Client: The target is a nucleotidyltransferase from Actinomycetes, or possibly one domain of it: MFTPTELVTDHAVLSVVIGPRAYGLGTYETDSDRHTVYAAPTSAWWGFDKPPAQVDGPEPGRLSWELERFLQLALANDPLVLECLWSPIVESHDTIGAELIRLRSRFISRSAYRMFLRYANAQFDRLSTPRSARDWDSAMHMLRVLLSLRHLLSTGEPLMDFAAYRSQLLLVHRGEADWGSVRAWRDQIAQKVESAYSTTRLPLRGDRTAAERFLIEVRRIRL

The starting design is an 84-residue minibinder: KKDYRRFFDYNWYFLEFLNYYSKNGGSLSLSDLYDYLKDNYGDKIDEDFFDTLKDYIDDDDKDYDSEEEIQDAFEDVLDDYFDQ

Computed backbone of the complex, before any changes:
């Protein structure tokens, strides 16, 4: 039976920092979240105890995926997985993790449009009004995700460095911005997202063949 | 959380449908998608989702000219089902 500690220490291929430090919003100098990709030993699927596709922990704020699940999420353009691939703060990686990073642009597709929009609204409902510190933080993350989506649709990469928006995002995070002005800003970003989508050069689908070849290669290496 | 996981999984199954049909050529319809999902993922997809998809089929099933067009149609089904 695989424990979270075993997976992230013995089988990890990539481990990154997520959160304010990764986003260039550095006033959050407390614990940042971590994402890990692990590749279970290939023989484990031939035993009774199948490797888990995803685990939390062992410490709070760490989310980890087995490589197969991670690749499916990447091809579907899941924002969490894409942020993992583009994090500027890589704590560790091996040769498999390095190759995964080299492939990352091959996953990007028009699927990001719906996935990021749904994720942004899941952070903070566009019809809601913030009432708590938690709500204001969620509203800031809604804006951050929309900004990343606009950048992704135009460039093929999520935006990870938010330094250019730092003052605005931190005012929202602290609840110090006028909510009407924040909504106007959200609507402006949304209009730019729609414009970027209408002219995007992104492919309809990511490179499933390249992802599958990589997975098979890793399974051979980990035999 | 749970809804996000299922939303993601159903989108993944749709991408597998597109891969399957890109190799065969021929028409793309929500009816073809329904049959594919039922045959390959029927035990992993909520029956209520199939009911929602069937409503779209019954309302305006057609052959789509492109993967982009059927993707737009499927995304409407996903939004309808998951925004409940």
């Amino acid at each position: 039976m695989f424990t979270p500690t075993e997976l992230v220490t013995d089988h990890a291929v990539l481990s990154v920092v997520i959160g304010p430090r990764a986003y260039g919003l550095g006033t959050y100098e407390t614990d940042s979240d971590r994402h890990t990709v692990y590749a279970a030993p290939t023989s484990a699927w031939w035993g009774f105890d199948k490797p888990p596709a995803q685990v939390d922990g062992p410490e709070p704020g760490r989310l980890s995926w087995e490589l197969e699940r991670f690749l499916q999420l990447a091809l579907a353009n899941d924002p969490l997985v894409l942020e993992c691939l583009w994090s500027p703060i890589v704590e560790s990686h091996d040769t498999i993790g390095a190759e995964l990073i080299r492939l990352r642009s091959r996953f990007i597709s028009r699927s990001a449009y719906r996935m990021f929009l749904r994720y942004a609204n899941a952070q903070f409902d566009r019809l809601s009004t913030p009432r708590s510190a938690r709500d204001w933080d969620s509203a800031m993350h809604m804006l951050r995700v929309l900004l990343s989506l606009r950048h992704l649709l135009s460039t093929g990469e999520p935006l990870m460095d938010f330094a250019a928006y730092r003052s605005q995002l931190l005012l929202v995070h602290r609840g110090e911005a006028d909510w009407g002005s924040v909504r106007a800003w959200r609507d402006q970003i949304a209009q730019k997202v729609e414009s970027a989508y209408s002219t995007t050069r992104l492919p309809l689908r990511g490179d499933r063949t390249a992802a599958e070849r990589f997975l098979i290669e890793v399974r051979r290496i980990r035999l | 959380k749970k809804d996000y996981r299922r939303f993601f999984d159903y989108n993944w199954y749709f991408l597998e449908f597109l891969n399957y049909y890109s190799k065969n050529g021929g028409s793309l319809s929500l009816s073809d998608l329904y049959d594919y999902l039922k045959d390959n993922y029927g035990d992993k997809i909520d029956e209520d989702f199939f009911d929602t998809l069937k409503d779209y089929i019954d309302d305006d099933d057609k052959d789509y000219d492109s993967e982009e067009e059927i993707q737009d149609a499927f995304e409407d089904v996903l939004d309808d089902y998951f925004d409940q």

What is the site like?

Consultant: It is mostly helical and rich in arginine. The target's L73, L75, A76 and M115 offer nonpolar surface, while its R69, R110, R114, R118, R205 and R208 supply positive charge. The binder meets them mainly with helices 1 and 4. All structures and binding outcomes here are computed from modelled interfaces, not measured.

Client: Is binding stronger or weaker with F8M, E16Q and N19W?

Consultant: Neither; it is predicted to be about equal, so the start remains the working design. On helix 1, M8 keeps the target's L73, D78 and M115 but loses R69, Q72 and A76. Q16 trades a salt bridge to target R208 for a hydrogen bond, and W19 rests against that arginine as N19 does. The mutations may be individually tolerated or may offset each other.

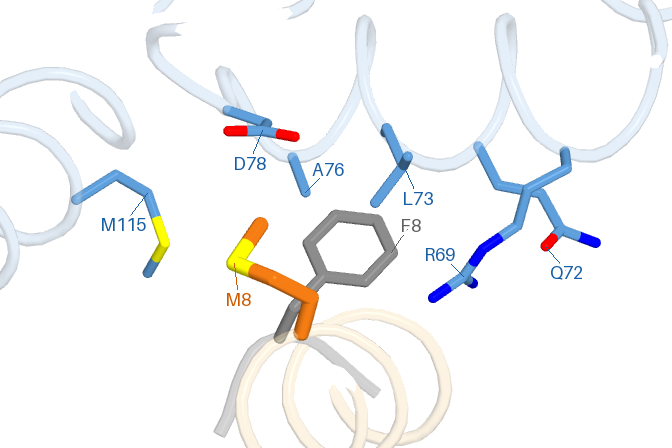
F8M is shown with the old side chain gray, the new one orange, and target R69, Q72, L73, A76, D78 and M115 blue. The close-ups each come from a single predicted structure, whose polar contacts are dashed; the discussion ignores those that don't recur across predictions.

Client: Do L15Q, N19Y and E68W push affinity up or down?

Consultant: Far down, by prediction, and the variant has no reliable placement. In the working design, L15 touches target A76 and R205, N19 touches R208, and E68 pairs with R110. Losing both a nonpolar contact and a salt bridge is a plausible cause.

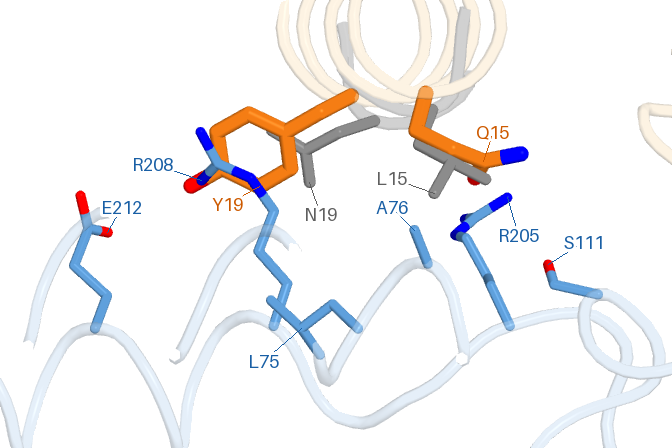
L15Q and N19Y are shown near target L75, A76, R205 and R208.

Client: Do F7I and F8S disrupt association with the target?

Consultant: Yes, severe disruption is predicted, with no dependable bound structure. The binder's F7 lies against target M115 and R118, and F8 covers the patch around L73 and M115. Since methionine is tolerated at position 8 in another variant, serine may be too small and polar, though F7I could also contribute.

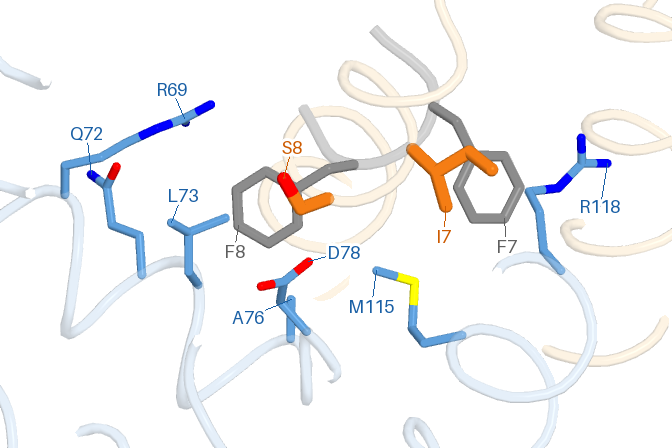
F8S and F7I are overlaid on the working design's pose, near target L73, A76, M115 and R118.

Client: Is the variant with L18I and E75T worth pursuing?

Consultant: No, it is predicted to bind worse, and its position is uncertain. Threonine removes the charge that pairs E75, on helix 4, with target R114, while isoleucine reshapes a side chain touching target R205. Both new residues are also beta-branched, which helices tend to disfavor.

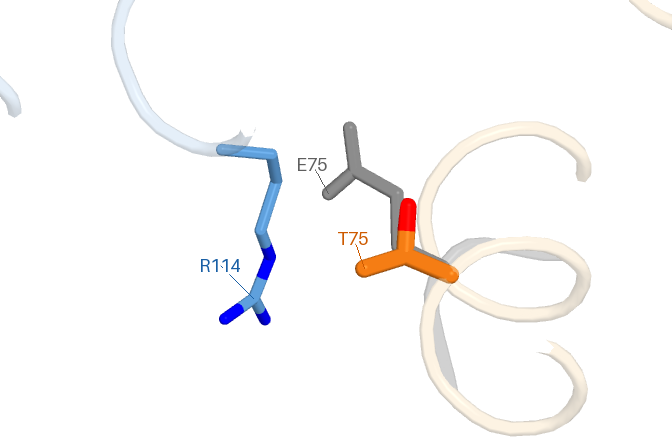
E75T is shown beside target R114.

Client: Should we consider W12Y, N19H and Q71M a downgrade?

Consultant: No, a large predicted upgrade, and this becomes the working design. Y12 keeps target Q72 but gives up L75, and binder L15 loses target A76. In return, H19 adds a hydrogen bond to target R208, and M71 settles against target L204, which Q71 only grazes. Methionine suits a leucine neighbor, but no single mutation can take the credit.

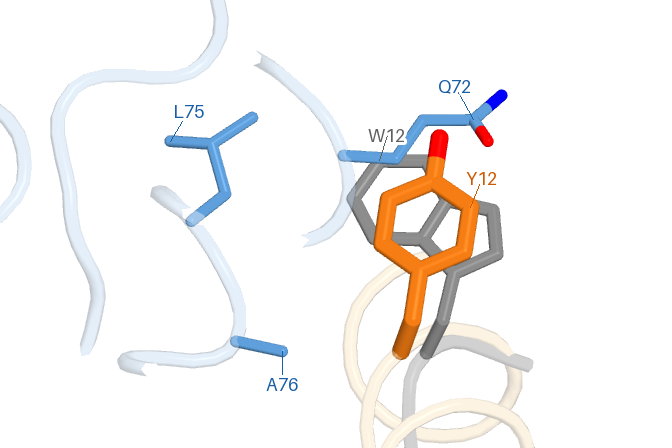
W12Y is shown with target Q72, L75 and A76.

Client: Briefly, how do Y12Q and F82M change binding?

Consultant: They sharply erode predicted binding. Q12 touches target Q72 and A76 and hydrogen-bonds to R69, while M82 stays against target R118 but loses a backbone hydrogen bond. Binder L15 regains target A76, but F8 loses D78 and E68 loses its bridge to R110. The new contacts apparently cannot offset these losses and the missing rings.

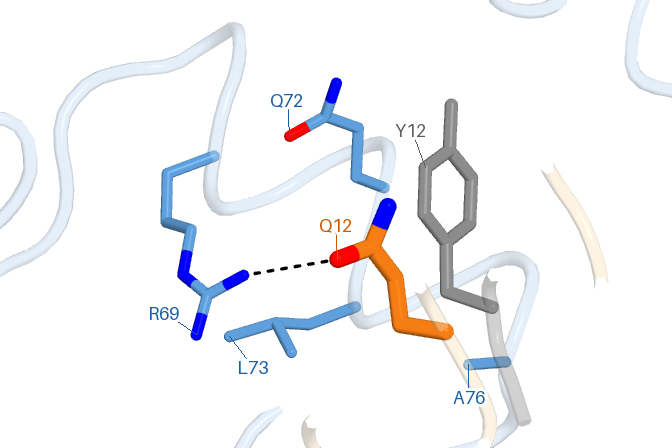
Y12Q is shown with target R69, Q72, L73 and A76.

Client: Which word fits Y12R with E67L, stronger or weaker?

Consultant: Much weaker, in the prediction, with no trustworthy pose. The tyrosine against target Q72 is gone, as is the acid paired with target R205. Adding positive charge and removing negative charge probably suits this arginine-rich site poorly.

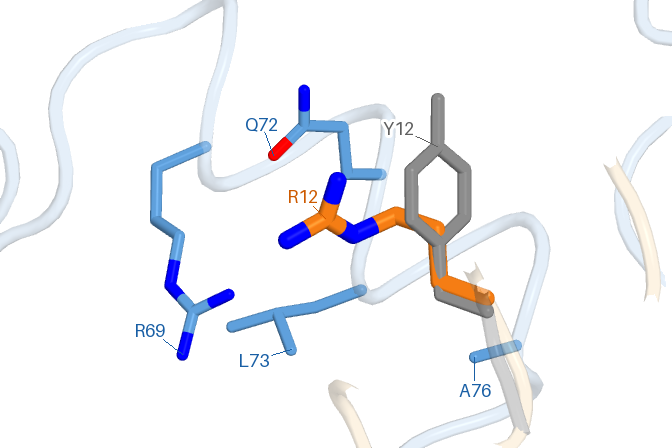
Y12R is overlaid on the working design's pose, near target R69, Q72, L73 and A76.

Client: Which way do E16Q, E75R and D76S move affinity?

Consultant: Steeply down, as modelled, and the new contacts are unclear. The binder loses the acids bridging to target R208 and R114, plus D76, which only brushes R114. E16Q also appears in a neutral variant, so suspicion falls on E75R, which would set like charges together.

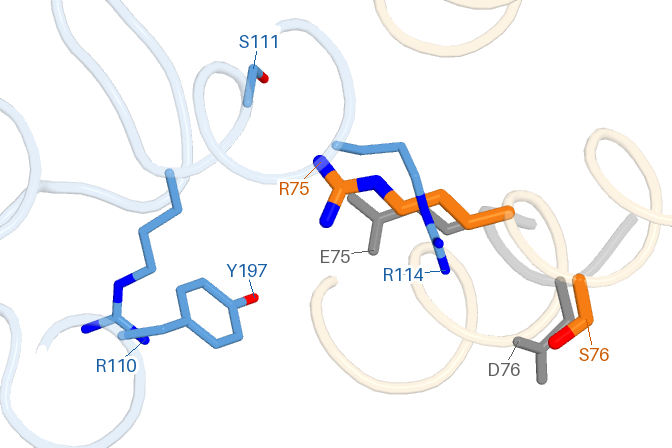
E75R and D76S are shown near target R110, S111 and R114.

Client: Is association disrupted by N11F and H19D?

Consultant: No, it is predicted to improve, and both enter the working design. F11, on helix 1, keeps the contact with target M115 and also reaches S111; a ring plausibly covers that surface better than a small amide. D19 replaces the hydrogen bond to target R208 with a salt bridge, although binder K23 now brings a like charge near R208.

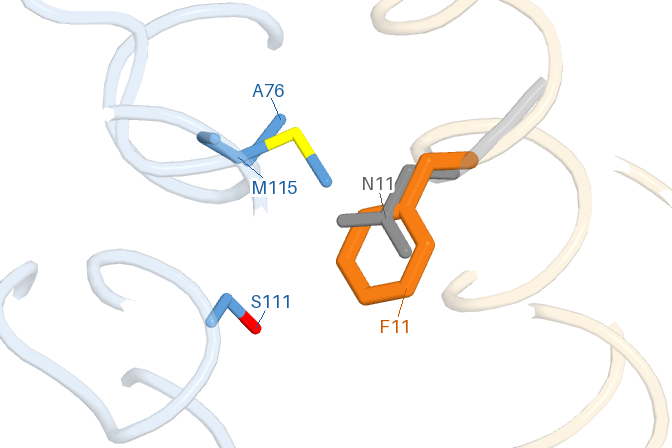
N11F is shown with target A76, S111 and M115.

Client: Are Y4L and D19S worth pursuing?

Consultant: Not for binding, which is predicted to be about unchanged, so neither is kept. L4 touches target R118, Y119 and A122 just as Y4 does. S19 gives up the bridge to target R208 but hydrogen-bonds to R205, and binder R5 loses its bridge to target D78. Both positions seem to allow some latitude.

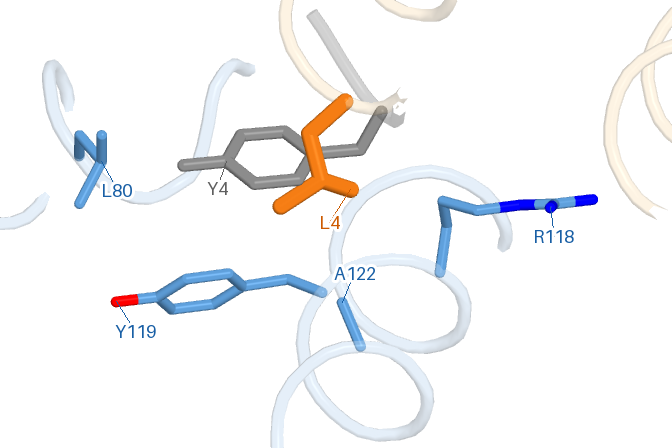
Y4L is shown with target L80, R118, Y119 and A122.

Client: Is F11V with E75Q a step down from the working design?

Consultant: Yes, a large predicted downgrade. V11 holds target M115 but no longer reaches S111. Q75 still touches target R114 but cannot form the salt bridge, and binder F7 also loses R114. Shorter reach and lost charge may both matter.

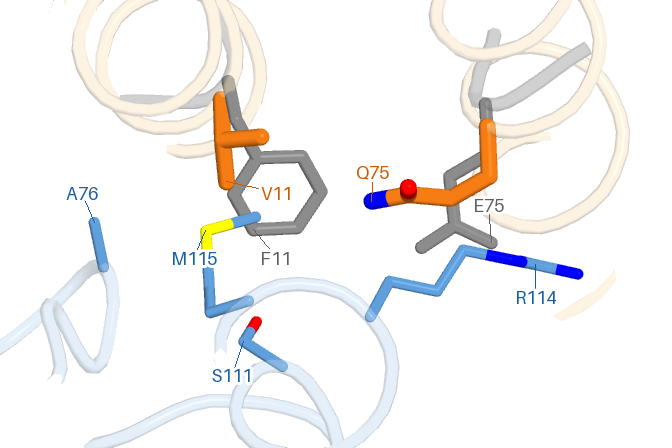
F11V and E75Q are shown with target A76, S111, R114 and M115.

Client: What do D9N and F82L do to binding?

Consultant: They are expected to erode it. N9 makes a hydrogen bond to target R69 where D9 makes a salt bridge. L82 sits more firmly against target R118 than F82 does, but that seemingly fails to repay the lost charge pair.

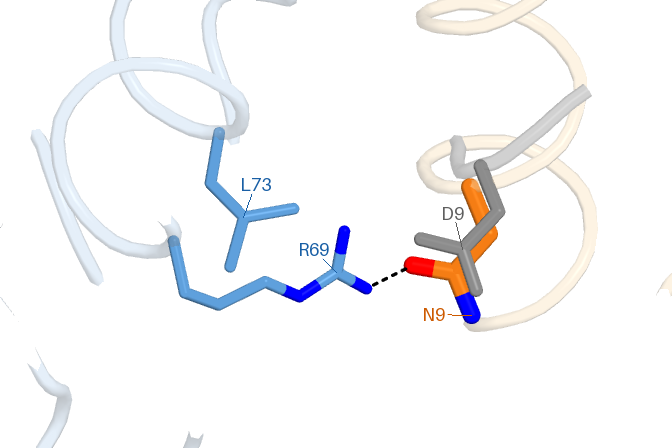
D9N is shown with target R69 and L73.

Client: Stronger or weaker with F11M and E75K?

Consultant: Far weaker, by prediction. M11 retains target M115 and loses S111, while K75 lies along target R114 with a positive charge in place of the bridging acid. Repulsion is a likely contributor, though it cannot be separated from losing the ring.

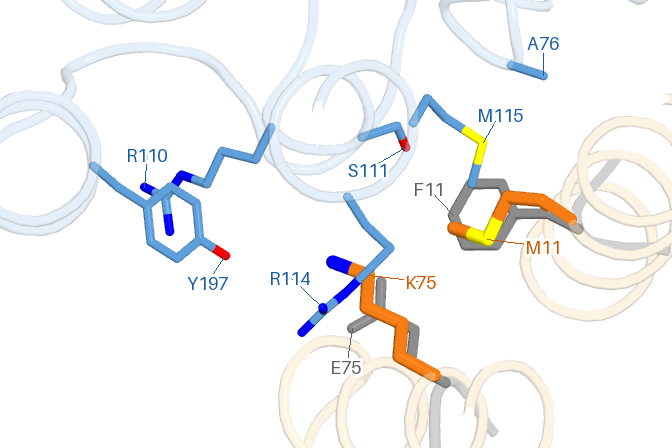
F11M and E75K are shown near target A76, S111, R114 and M115.

Client: In your opinion, do D19N, F82V and D83E raise or lower affinity?

Consultant: Neither, it seems from the prediction, and the working design stands. N19 touches target R208 without a salt bridge, positions 82 and 83 let go of target R118, and F7 loses R114. New bridges from binder K1 and D76 to target D125 and R114, respectively, may compensate.

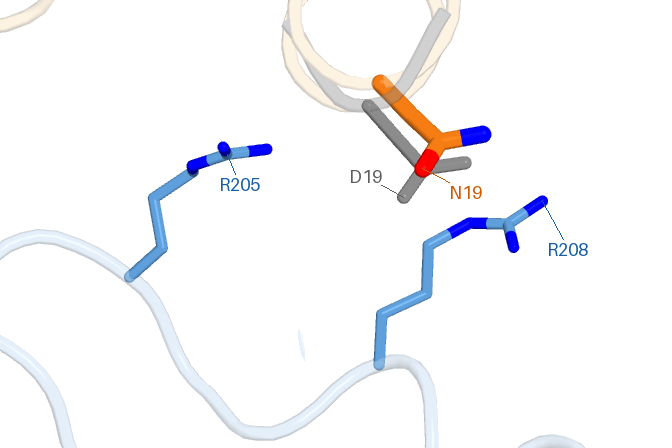
D19N is shown with target R205 and R208.

Client: Do F7M and D19H disrupt association?

Consultant: No, they promote it in the prediction, and both are carried forward. M7 touches only target R118, whereas F7 also reaches R114 and M115. H19 hydrogen-bonds to target R208 in place of the salt bridge, and binder K23 no longer crowds that charge. Binder E75 moves its bridge from target R114 to R118, D83 loses R118, and R5 gains target L80. These mixed shifts do not clearly explain the gain.

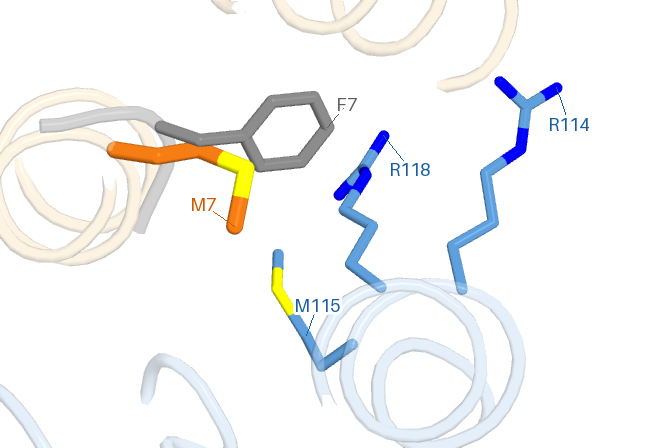
F7M is shown with target R114, M115 and R118.

Client: Does the variant with L15E, E67D and L78E merit pursuit?

Consultant: No, it is predicted to bind far worse and finds no convincing fit. L15E puts a charge where leucine meets target L75 and R205, and E67D shortens the acid reaching R205. Binder L78 hardly meets the target, so any harm there might involve the binder's own fold.

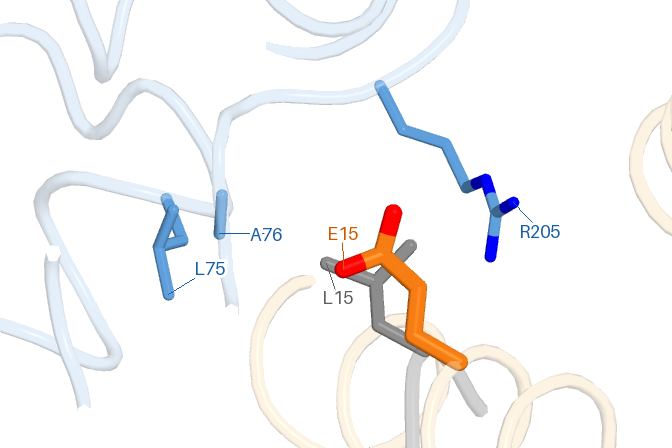
L15E is shown with target L75, A76 and R205.

Client: Would F11L with H19E count as a downgrade?

Consultant: Yes, a steep one, as computed. L11 keeps target A76 and M115 but misses S111. E19 loses the hydrogen bond to target R208 without gaining a salt bridge, so an opposite charge does not guarantee pairing. Binder K23 again approaches R208, and E75 switches its bridge back from target R118 to R114.

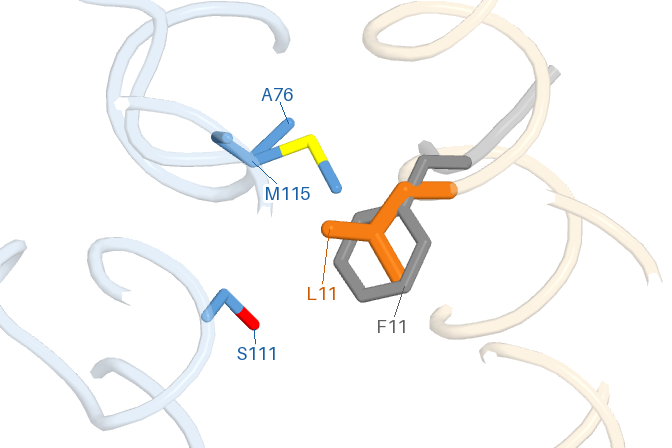
F11L is shown with target A76, S111 and M115.

Client: How do Y12M and L18Q affect binding?

Consultant: They greatly erode predicted binding, leaving the pose unresolved. The variant removes the ring against target Q72 and makes the side chain against target R205 polar. Leucine may suit that arginine's hydrocarbon stem better than glutamine does.

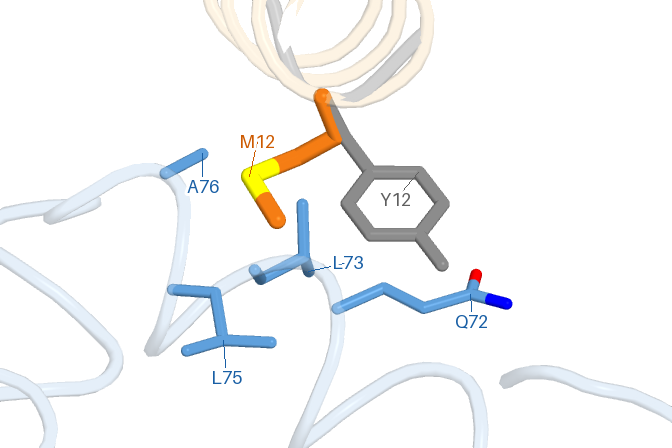
Y12M is overlaid on the working design's pose, near target Q72, L73, L75 and A76.

Client: Which design is best overall?

Consultant: The one carrying F7M, N11F, W12Y, N19H and Q71M. It is predicted to bind far better than the start, with a confidently modelled interface: KKDYRRMFDYFYYFLEFLHYYSKNGGSLSLSDLYDYLKDNYGDKIDEDFFDTLKDYIDDDDKDYDSEEEIMDAFEDVLDDYFDQ

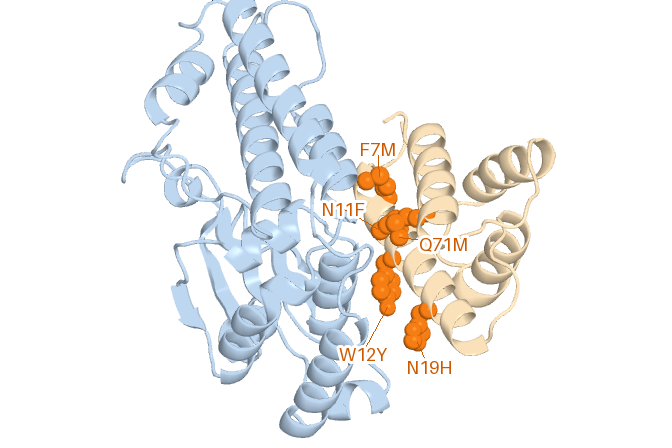
The final complex is shown with the target pale blue, the binder pale orange, and side chains that differ from the start as orange spheres.

Client: What does this target want from a binder?

Consultant: The predictions favor a nonpolar face on helix 1, supported by acids. That means a bulky nonpolar residue at position 8 and phenylalanine at 11 around target M115, an aromatic at 12 against Q72, and leucines at 15 and 18 by R205. On helix 4, methionine at 71 suits target L204. Binder acids D9, E16, E67 and E68 meet target R69, R208, R205 and R110, respectively, while E75, D76 and D79 serve R114 and R118. Histidine at 19 is favored beside R208, although positions 4, 7, 16 and 19 allow some variation.

The predictions disfavor polar replacements on the nonpolar face, losing the rings at 11 and 12, and neutralizing or reversing E75. Because every variant combines mutations, each of these preferences remains an inference.